Scientist: The target is a coenzyme Q-binding protein COQ10 START domain-containing protein from unclassified Armatimonadota, possibly just one domain of it. The site combines a helical stretch with nearby strand and loop residues.

The target sequence: MPRFEASIVVNAPVAEVFALARDIERYPEFMPDVKSIRVTERSGKSQVSEWVALVSQFRIEMKWSEEDVWDEETYTCTWRQIKGDFQQYDGRWTFEPTPEGGTRMTMQVDYRYEVPLIGPMLKALVQKLMVQNANDILAALKKQAEGG

The starting minibinder, 69 residues long: SRQAVYDWLVPILAGLTEQMYREFVAYLENVANDPQSDDPMTDEDRQNIRVLTEATKEAWAEVLRRRAQ

A model of the two together, with the target as the first chain:
């Protein structure tokens, strides 16, 4: 099962970075490859959202719904796909204070995206695109949190 | 198989402008040929992307042929 981790350090307090990351419906305002997000259900720390994202400049749309659990006590988020274009898509997002007063955001992603008969051929490309997407999200949040 | 790749690509590419197609091919060529990499991409992985790139060009020719009809 493909799995990867992406991380970035943000020069902003952890509570502020966590709140910005949790406000997912704003992502299309500053993330060009996130076309739309709509939260359809909320219950306690859990929410369900519908996502439409673009694969970079290829304009191929990926669509899915996911359940996110945002925990302010631990500054963590876990998510999993409920329905969509992946066979598996889930992950964990952690927000940890740094000694310098900033935040280390770490995203750990488990995914499976398989196309019958050509899936092995696409493995490395899909991994590279998934890693790039994660890094782009983290970088966009960093820019937004630091004054963008 | 190569036919399976082609059959998968034609409907995907059918929705693209020529500029989008050119950017997709350029991206694939950059990924396959970029000597700088911290990722664990093997030579076999790069060759698989080159094969995909060539299949993409062939599928695009079919898309253009269908548009001309």
């Amino acid at each position: 099962m493909p799995r990867f981790e992406a991380s970035i350090v943000v020069n902003a307090p952890v509570a502020e970075v966590f709140a910005l990351a949790r406000d997912i419906e704003r992502y299309p305002e500053f993330m060009p490859d996130v076309k739309s997000i709509r939260v359809t259900e909320r219950s306690g720390k859990s929410q369900v959202s519908e996502w439409v994202a673009l694969v970079s400049q290829f304009r191929i749309e990926m669509k899915w719904s996911e359940e996110d659990v945002w925990d302010e006590e631990t500054y963590t988020c876990t998510w999993r796909q409920i329905k969509g274009d992946f066979q598996q898509y889930d992950g964990r997002w952690t927000f940890e204070p740094t000694p310098e007063g900033g935040t280390r955001m770490t995203m750990q992603v488990d995914y499976r995206y398989e196309v019958p008969l050509i899936g092995p051929m696409l493995k490395a490309l899909v991994q590279k695109l998934m890693v790039q997407n994660a890094n782009d999200i983290l970088a966009a949040l960093k820019k937004q949190a630091e004054g963008g | 198989s190569r036919q399976a790749v082609y059959d998968w690509l034609v409907p995907i590419l059918a929705g693209l402008t020529e500029q989008m197609y050119r950017e997709f091919v350029a991206y694939l060529e950059n990924v396959a040929n970029d000597p700088q990499s911290d990722d664990p991409m093997t030579d076999e992985d790069r060759q698989n992307i080159r094969v995909l790139t060539e299949a993409t060009k062939e599928a695009w020719a079919e898309v253009l042929r269908r548009r001309a009809q």

Colleague: All structures and binding changes here are computed predictions, not measurements. The site takes in target residues Gln57 to Ile60, a loop carrying Val115 and Ile118, and the helical stretch from Met121 onward. Every residue we discuss below number 57 is the binder's, and the rest are the target's.

Scientist: The first round is I49Y, in the binder's third helix, where Ile49 only grazes target Leu125. What is the expected outcome relative to the starting design?

Colleague: Binding is likely impaired, so the start remains the parent sequence. The variant cannot be placed reliably on the target. Tyrosine may be too bulky here, but there are no contacts to confirm that.

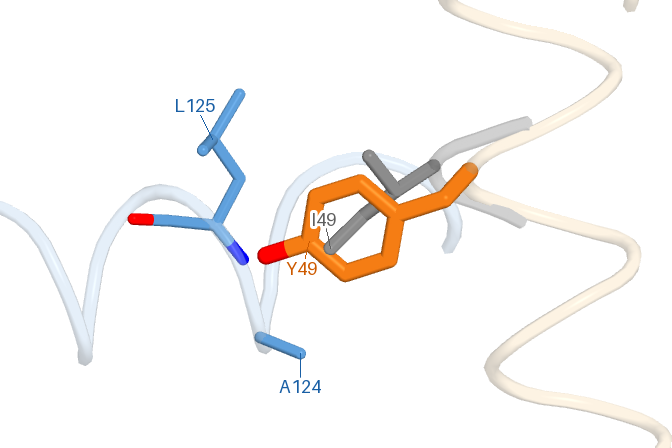
I49Y is laid onto the earlier design's pose near target Ala124 and Leu125, with the old side chain gray, the new one orange and target residues blue. Dashes in these pictures mark polar contacts in a single prediction; a bond that most other predictions lack is treated as absent in the text.

Scientist: Trp8, in the first helix, rests against target Val115, Ile118 and Leu122, while Met20, in the second, lies along Arg59. Should I prioritize W8K/M20H?

Colleague: No, predicted binding falls, and no dependable bound arrangement emerges. A charged lysine plausibly suits that greasy patch poorly, although this round does not separate the two mutations.

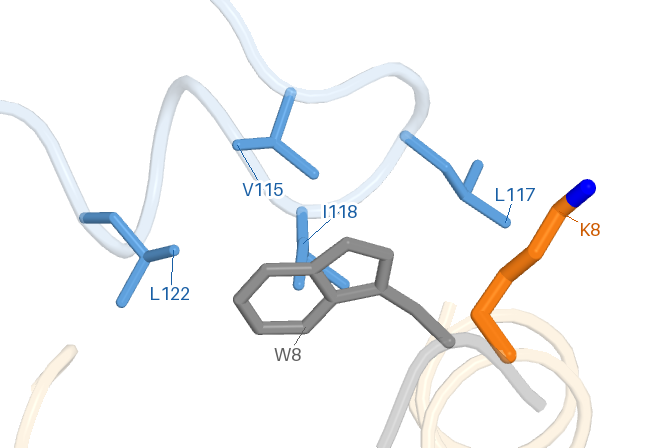
W8K is shown with target Val115, Leu117, Ile118 and Leu122.

Scientist: Ala4 in the first helix touches target Leu117, and Asn48 in the third touches Met121. Would A4G/N48M strengthen the binder's grip?

Colleague: No, it is predicted to weaken it, and the binder's placement becomes uncertain. Glycine removes a methyl group and tends to loosen helices, while methionine replaces a short polar amide with a longer nonpolar chain. Either could be responsible.

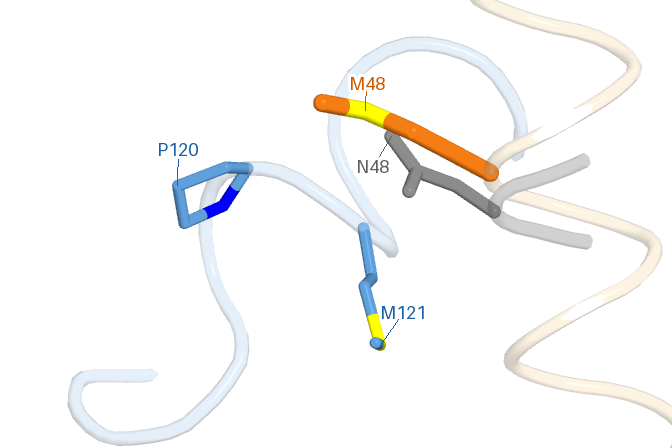
N48M is shown beside target Pro120 and Met121.

Scientist: Phe24, in the second helix, sits against target Phe58. Can F24L be regarded as beneficial?

Colleague: Yes, the predicted benefit is large, and F24L enters the parent sequence. Leu24 keeps the Phe58 contact and adds Gln57, while binder Asn48 gains a hydrogen bond to the backbone of target Met121. The smaller side chain may let the whole binder settle more snugly.

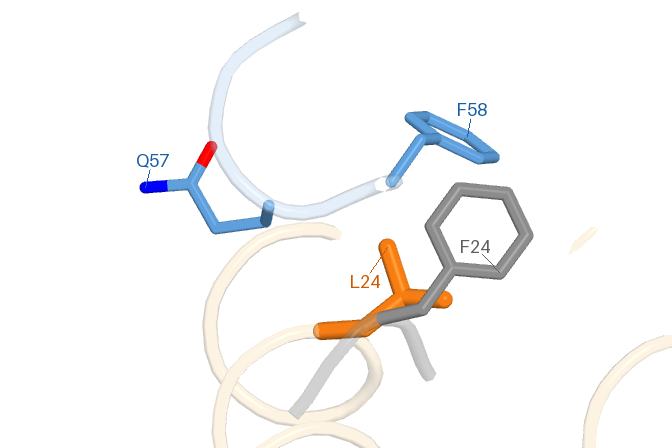
F24L is shown with target Gln57 and Phe58.

Scientist: Leu16, in the loop after the first helix, leans on target Arg59. Were the binder to carry L16E, how would it fare against the new parent sequence?

Colleague: Likely far worse. Glutamate could in principle pair with arginine, but the variant has no trustworthy pose, so the cause is unclear. A nearby opposite charge does not guarantee a useful interaction.

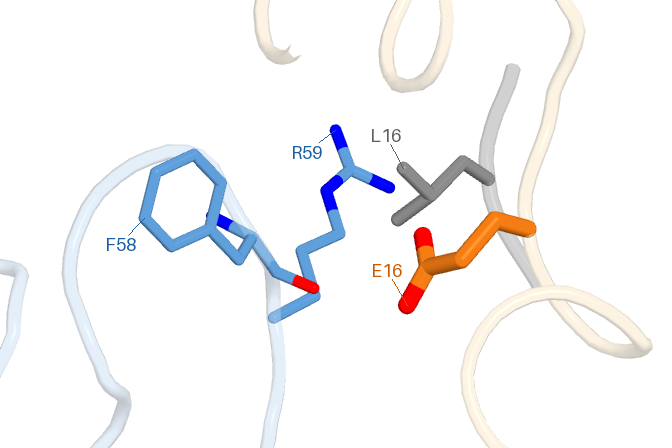
L16E is shown near target Phe58 and Arg59.

Scientist: What is the expected outcome of L16D, replacing that same leucine beside Arg59?

Colleague: Likely comparable to the parent sequence, which keeps Leu16. Asp16 forms a salt bridge with target Arg59, and binder Leu9 picks up Phe58. Aspartate is one carbon shorter than glutamate, so its charge may sit where it can make up for the lost leucine packing.

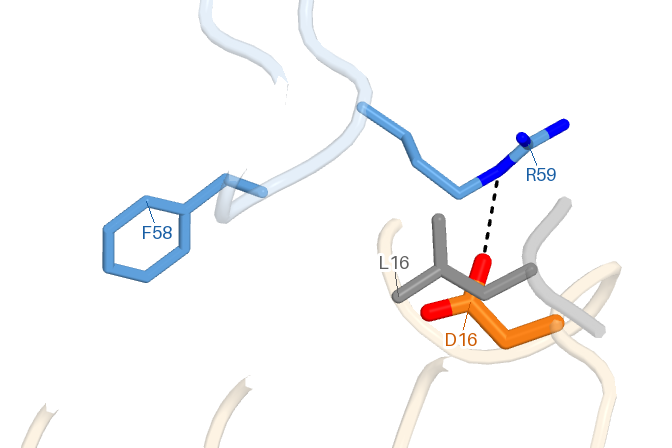
L16D is shown near target Phe58 and Arg59.

Scientist: Leu24 touches target Gln57 and Phe58, and Met41, in the loop before the third helix, touches Ala124 and Lys128. Does L24V/M41I deserve priority?

Colleague: No, computed binding falls. Val24 retains both neighbors, whereas Ile41 makes no lasting contact with the target. Losing methionine's reach may matter, but so may valine's smaller size and weaker preference for helices.

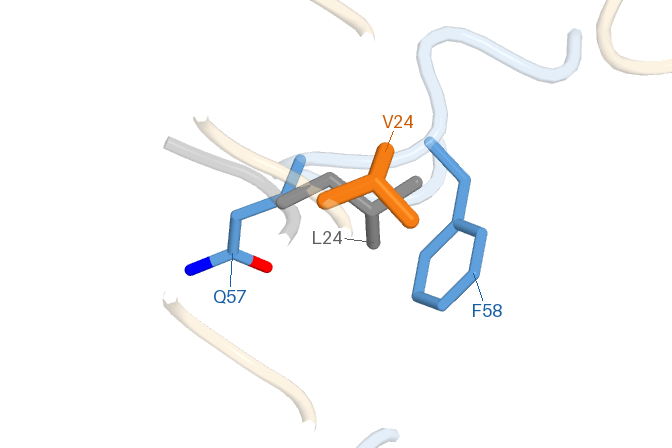
L24V is shown against target Gln57 and Phe58.

Scientist: Trp8 now contacts target Phe58 as well as Val115, Ile118 and Leu122. Would W8A tighten the grip?

Colleague: No, the modelled grip is much weaker, with no reliable placement. This mutation stands alone, so it shows that the Trp8 side chain matters to the prediction. A methyl group presumably cannot span the hydrophobic surface that the indole ring covers.

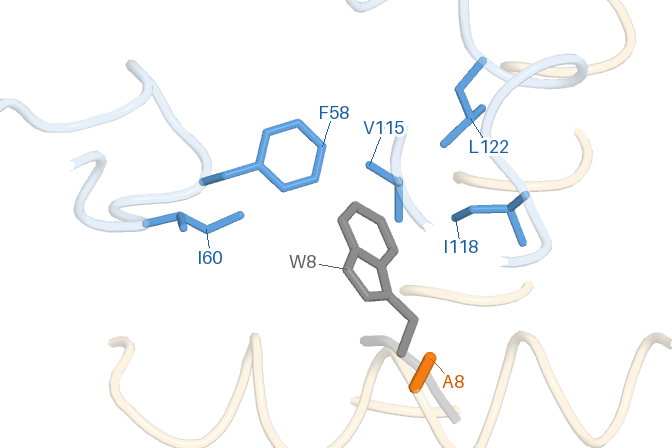
W8A is laid onto the earlier design's pose among target Phe58, Ile60, Val115, Ile118 and Leu122.

Scientist: Val5, in the first helix, meets target Ile118 and Met121, and Leu16 still rests on Arg59. Is V5M/L16F beneficial for engaging the target?

Colleague: Yes, it is predicted to help greatly, and both mutations join F24L in the parent sequence. Met5 keeps valine's partners and extends to Leu122, while Phe16 touches Phe58 as well as Arg59. Each probably buries more nonpolar surface, though their shares of the gain are unknown.

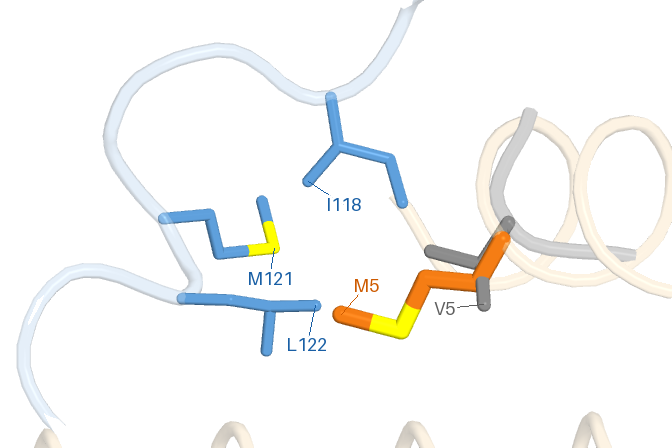
V5M is shown with target Ile118, Met121 and Leu122.

Scientist: In this parent sequence, Trp8 touches target Phe58, Val115 and Ile118, and Met20 touches Arg59. How would a binder carrying W8F/M20H fare?

Colleague: Likely on par, and neither mutation is kept. Phe8 holds Val115 and Ile118 but loses Phe58, while His20 stays against Arg59 and adds a hydrogen bond to it. Both changes may be tolerated, or a loss at one position may offset a gain at the other.

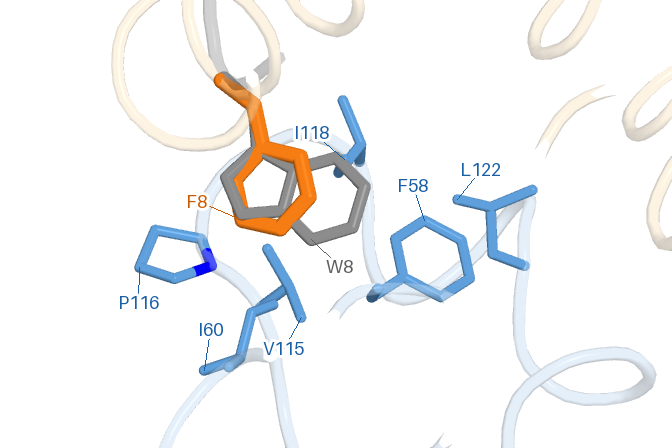
W8F is shown among target Phe58, Ile60, Val115, Pro116, Ile118 and Leu122.

Scientist: Tyr27, in the second helix, lies against target Gln57 and Leu129. What should I expect from Y27H?

Colleague: Binding is likely to be severely impaired. His27 touches the same two residues, so the contacts alone do not explain the drop. Perhaps the smaller, more polar ring covers this surface less well.

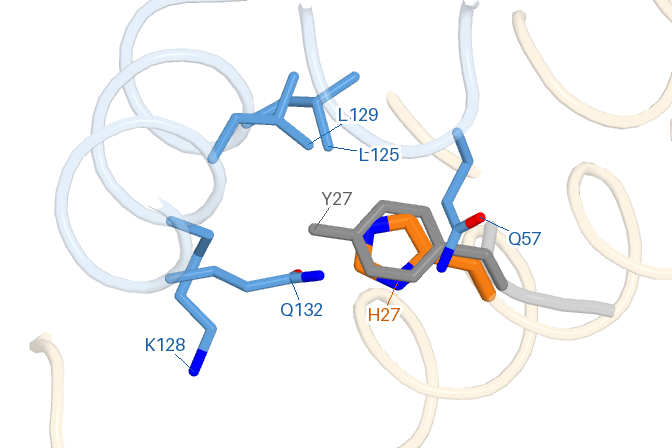
Y27H is shown with target Gln57, Leu125, Lys128, Leu129 and Gln132.

Scientist: W8Y/F16N changes both Trp8, on target Phe58, Val115 and Ile118, and Phe16, on Phe58 and Arg59. Should I put it forward for making?

Colleague: No, expected binding falls. Tyr8 keeps the partners that Phe8 has, but Asn16 has no consistent target contact. Asparagine offers neither a hydrophobic surface nor aspartate's charge, which may explain the loss, although the tyrosine could contribute too.

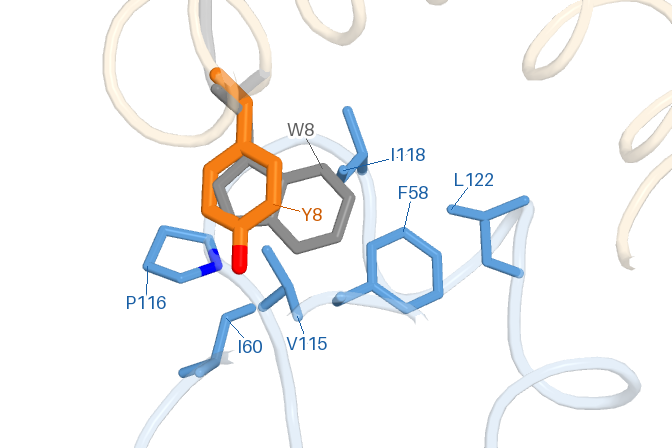
W8Y is shown among target Phe58, Ile60, Val115, Pro116, Ile118 and Leu122.

Scientist: Ser1, at the binder's tip, just brushes target Met121, and Val31, in the second helix, presses on Lys128. Would S1I/V31Q give a firmer hold?

Colleague: No, the predicted hold is far weaker. Ile1 settles on Met121, and Gln31 keeps the Lys128 contact and adds a hydrogen bond. However, binder Met5 loses target Leu122, and binder Leu28 loses Leu125. The pair may shift the binder, giving up hydrophobic packing worth more than the new contacts.

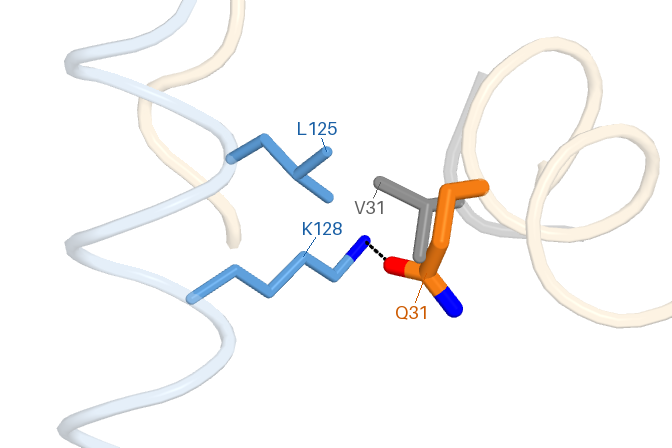
V31Q is shown beside target Leu125 and Lys128.

Scientist: Tyr27 contacts target Gln57 and Leu129, while Asp39, in the loop before the third helix, hardly reaches Lys128 and Val131. Can Y27W/D39V be counted as beneficial?

Colleague: Yes, predicted binding improves, and both mutations are carried forward. Trp27 keeps tyrosine's partners, adds Leu125 and hydrogen-bonds to Gln132. Val39 nestles against Gln127, Lys128 and Val131, and binder Asp38 gains a salt bridge with Lys128. Broader coverage of the target helix seems to outweigh two lost contacts, binder Met5 with Leu122 and binder Leu28 with Phe58. Neither mutation can take sole credit.

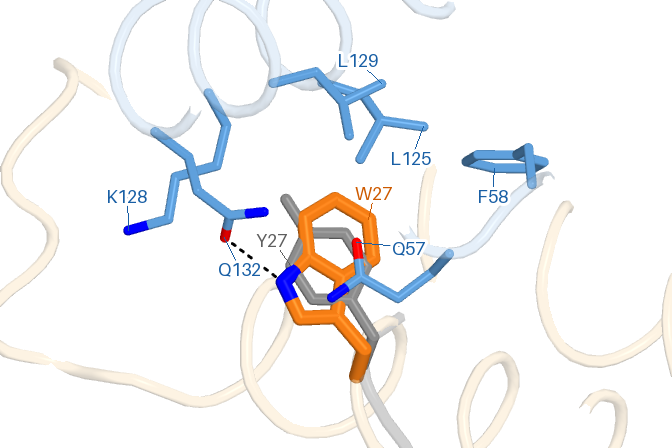
Y27W is shown with target Gln57, Phe58, Leu125, Lys128, Leu129 and Gln132.

Scientist: Leu28, in the second helix, touches target Leu125, and Val39 touches Gln127, Lys128 and Val131. Were the binder to carry L28I/V39G, how would it compare?

Colleague: Likely worse than the parent sequence. Ile28 trades Leu125 for Phe58, and Gly39 has no stable target contact. Elsewhere, binder Trp27 gains Phe58, Asp38 gains Val131, and Asp45 forms a salt bridge with target Lys123. These apparently fail to offset the lost packing or a more flexible loop.

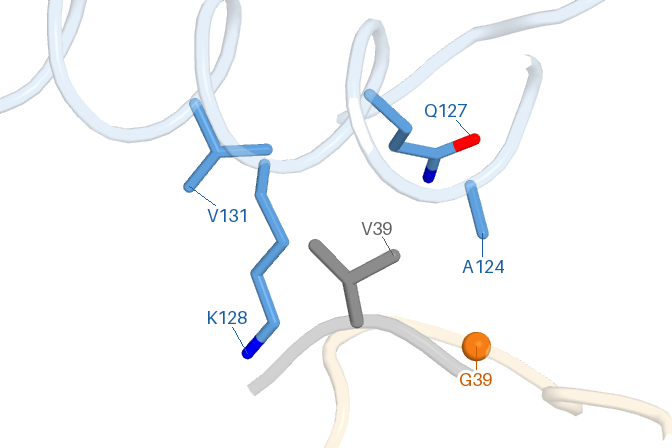
V39G is shown near target Ala124, Gln127, Lys128 and Val131.

Scientist: Leu52, in the third helix, rests on target Leu122. What is the expected outcome of L52F?

Colleague: Likely comparable, so Leu52 stays. Phe52 reaches Phe58 and Leu125 as well as Leu122. Binder Met5 regains Leu122, Trp8 adds Ile60, and Asp45 forms a salt bridge with Lys123. Why these extra contacts bring no clear gain is not evident.

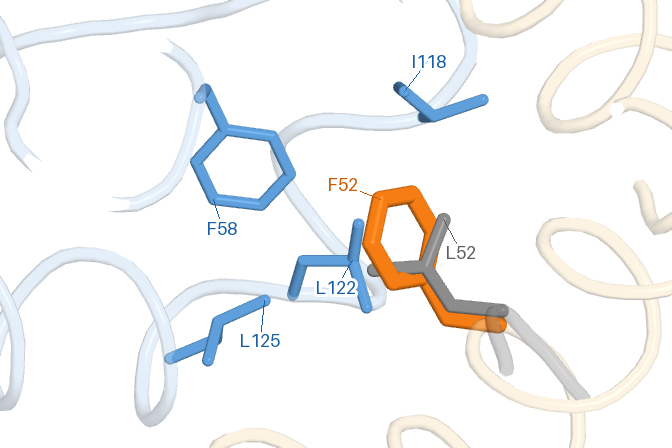
L52F is shown with target Phe58, Ile118, Leu122 and Leu125.

Scientist: Which design ranks best overall?

Colleague: The one carrying V5M/L16F/F24L/Y27W/D39V. It is predicted to bind far better than the start, and its interface is modelled with confidence.

Its sequence: SRQAMYDWLVPILAGFTEQMYRELVAWLENVANDPQSDVPMTDEDRQNIRVLTEATKEAWAEVLRRRAQ

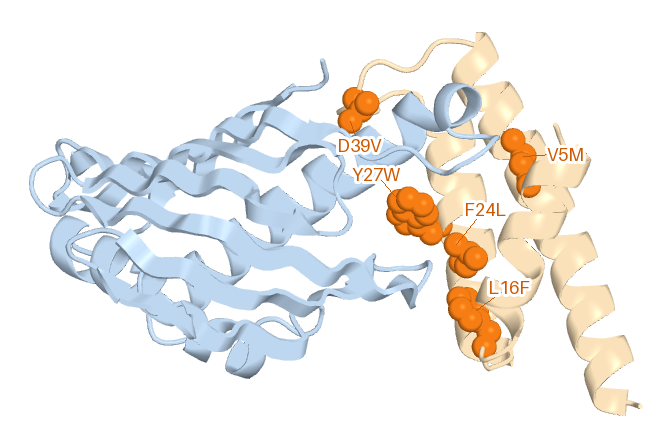
The whole final complex is shown with the target pale blue, the binder pale orange and the side chains that differ from the start as orange spheres.

Scientist: What does this target want from a binder?

Colleague: The predictions favor broad hydrophobic coverage, with side chains sized to each spot. Around target Val115, Ile118 and Met121, that means an aromatic ring at binder position 8, with methionine at 5. Around Phe58 and Arg59, they favor leucine over phenylalanine at 24, with phenylalanine at 16. Along the target helix, they favor a large aromatic at 27 and nonpolar residues at 28, 31 and 39. The gains from Met5 with Phe16, and from Trp27 with Val39, are known only as pairs.

Binder Ile12, Met20, Asp45, Ile49 and Leu52 complete the packing. Polar links run from Trp27 to target Gln132, from Asp38 to Lys128, and from Asn48 to the Met121 backbone.

The predictions argue most directly against alanine at 8, glutamate at 16, histidine at 27 and tyrosine at 49. They also caution against judging a mutation by one new hydrogen bond or salt bridge, since variants that gain one can still rank level or worse.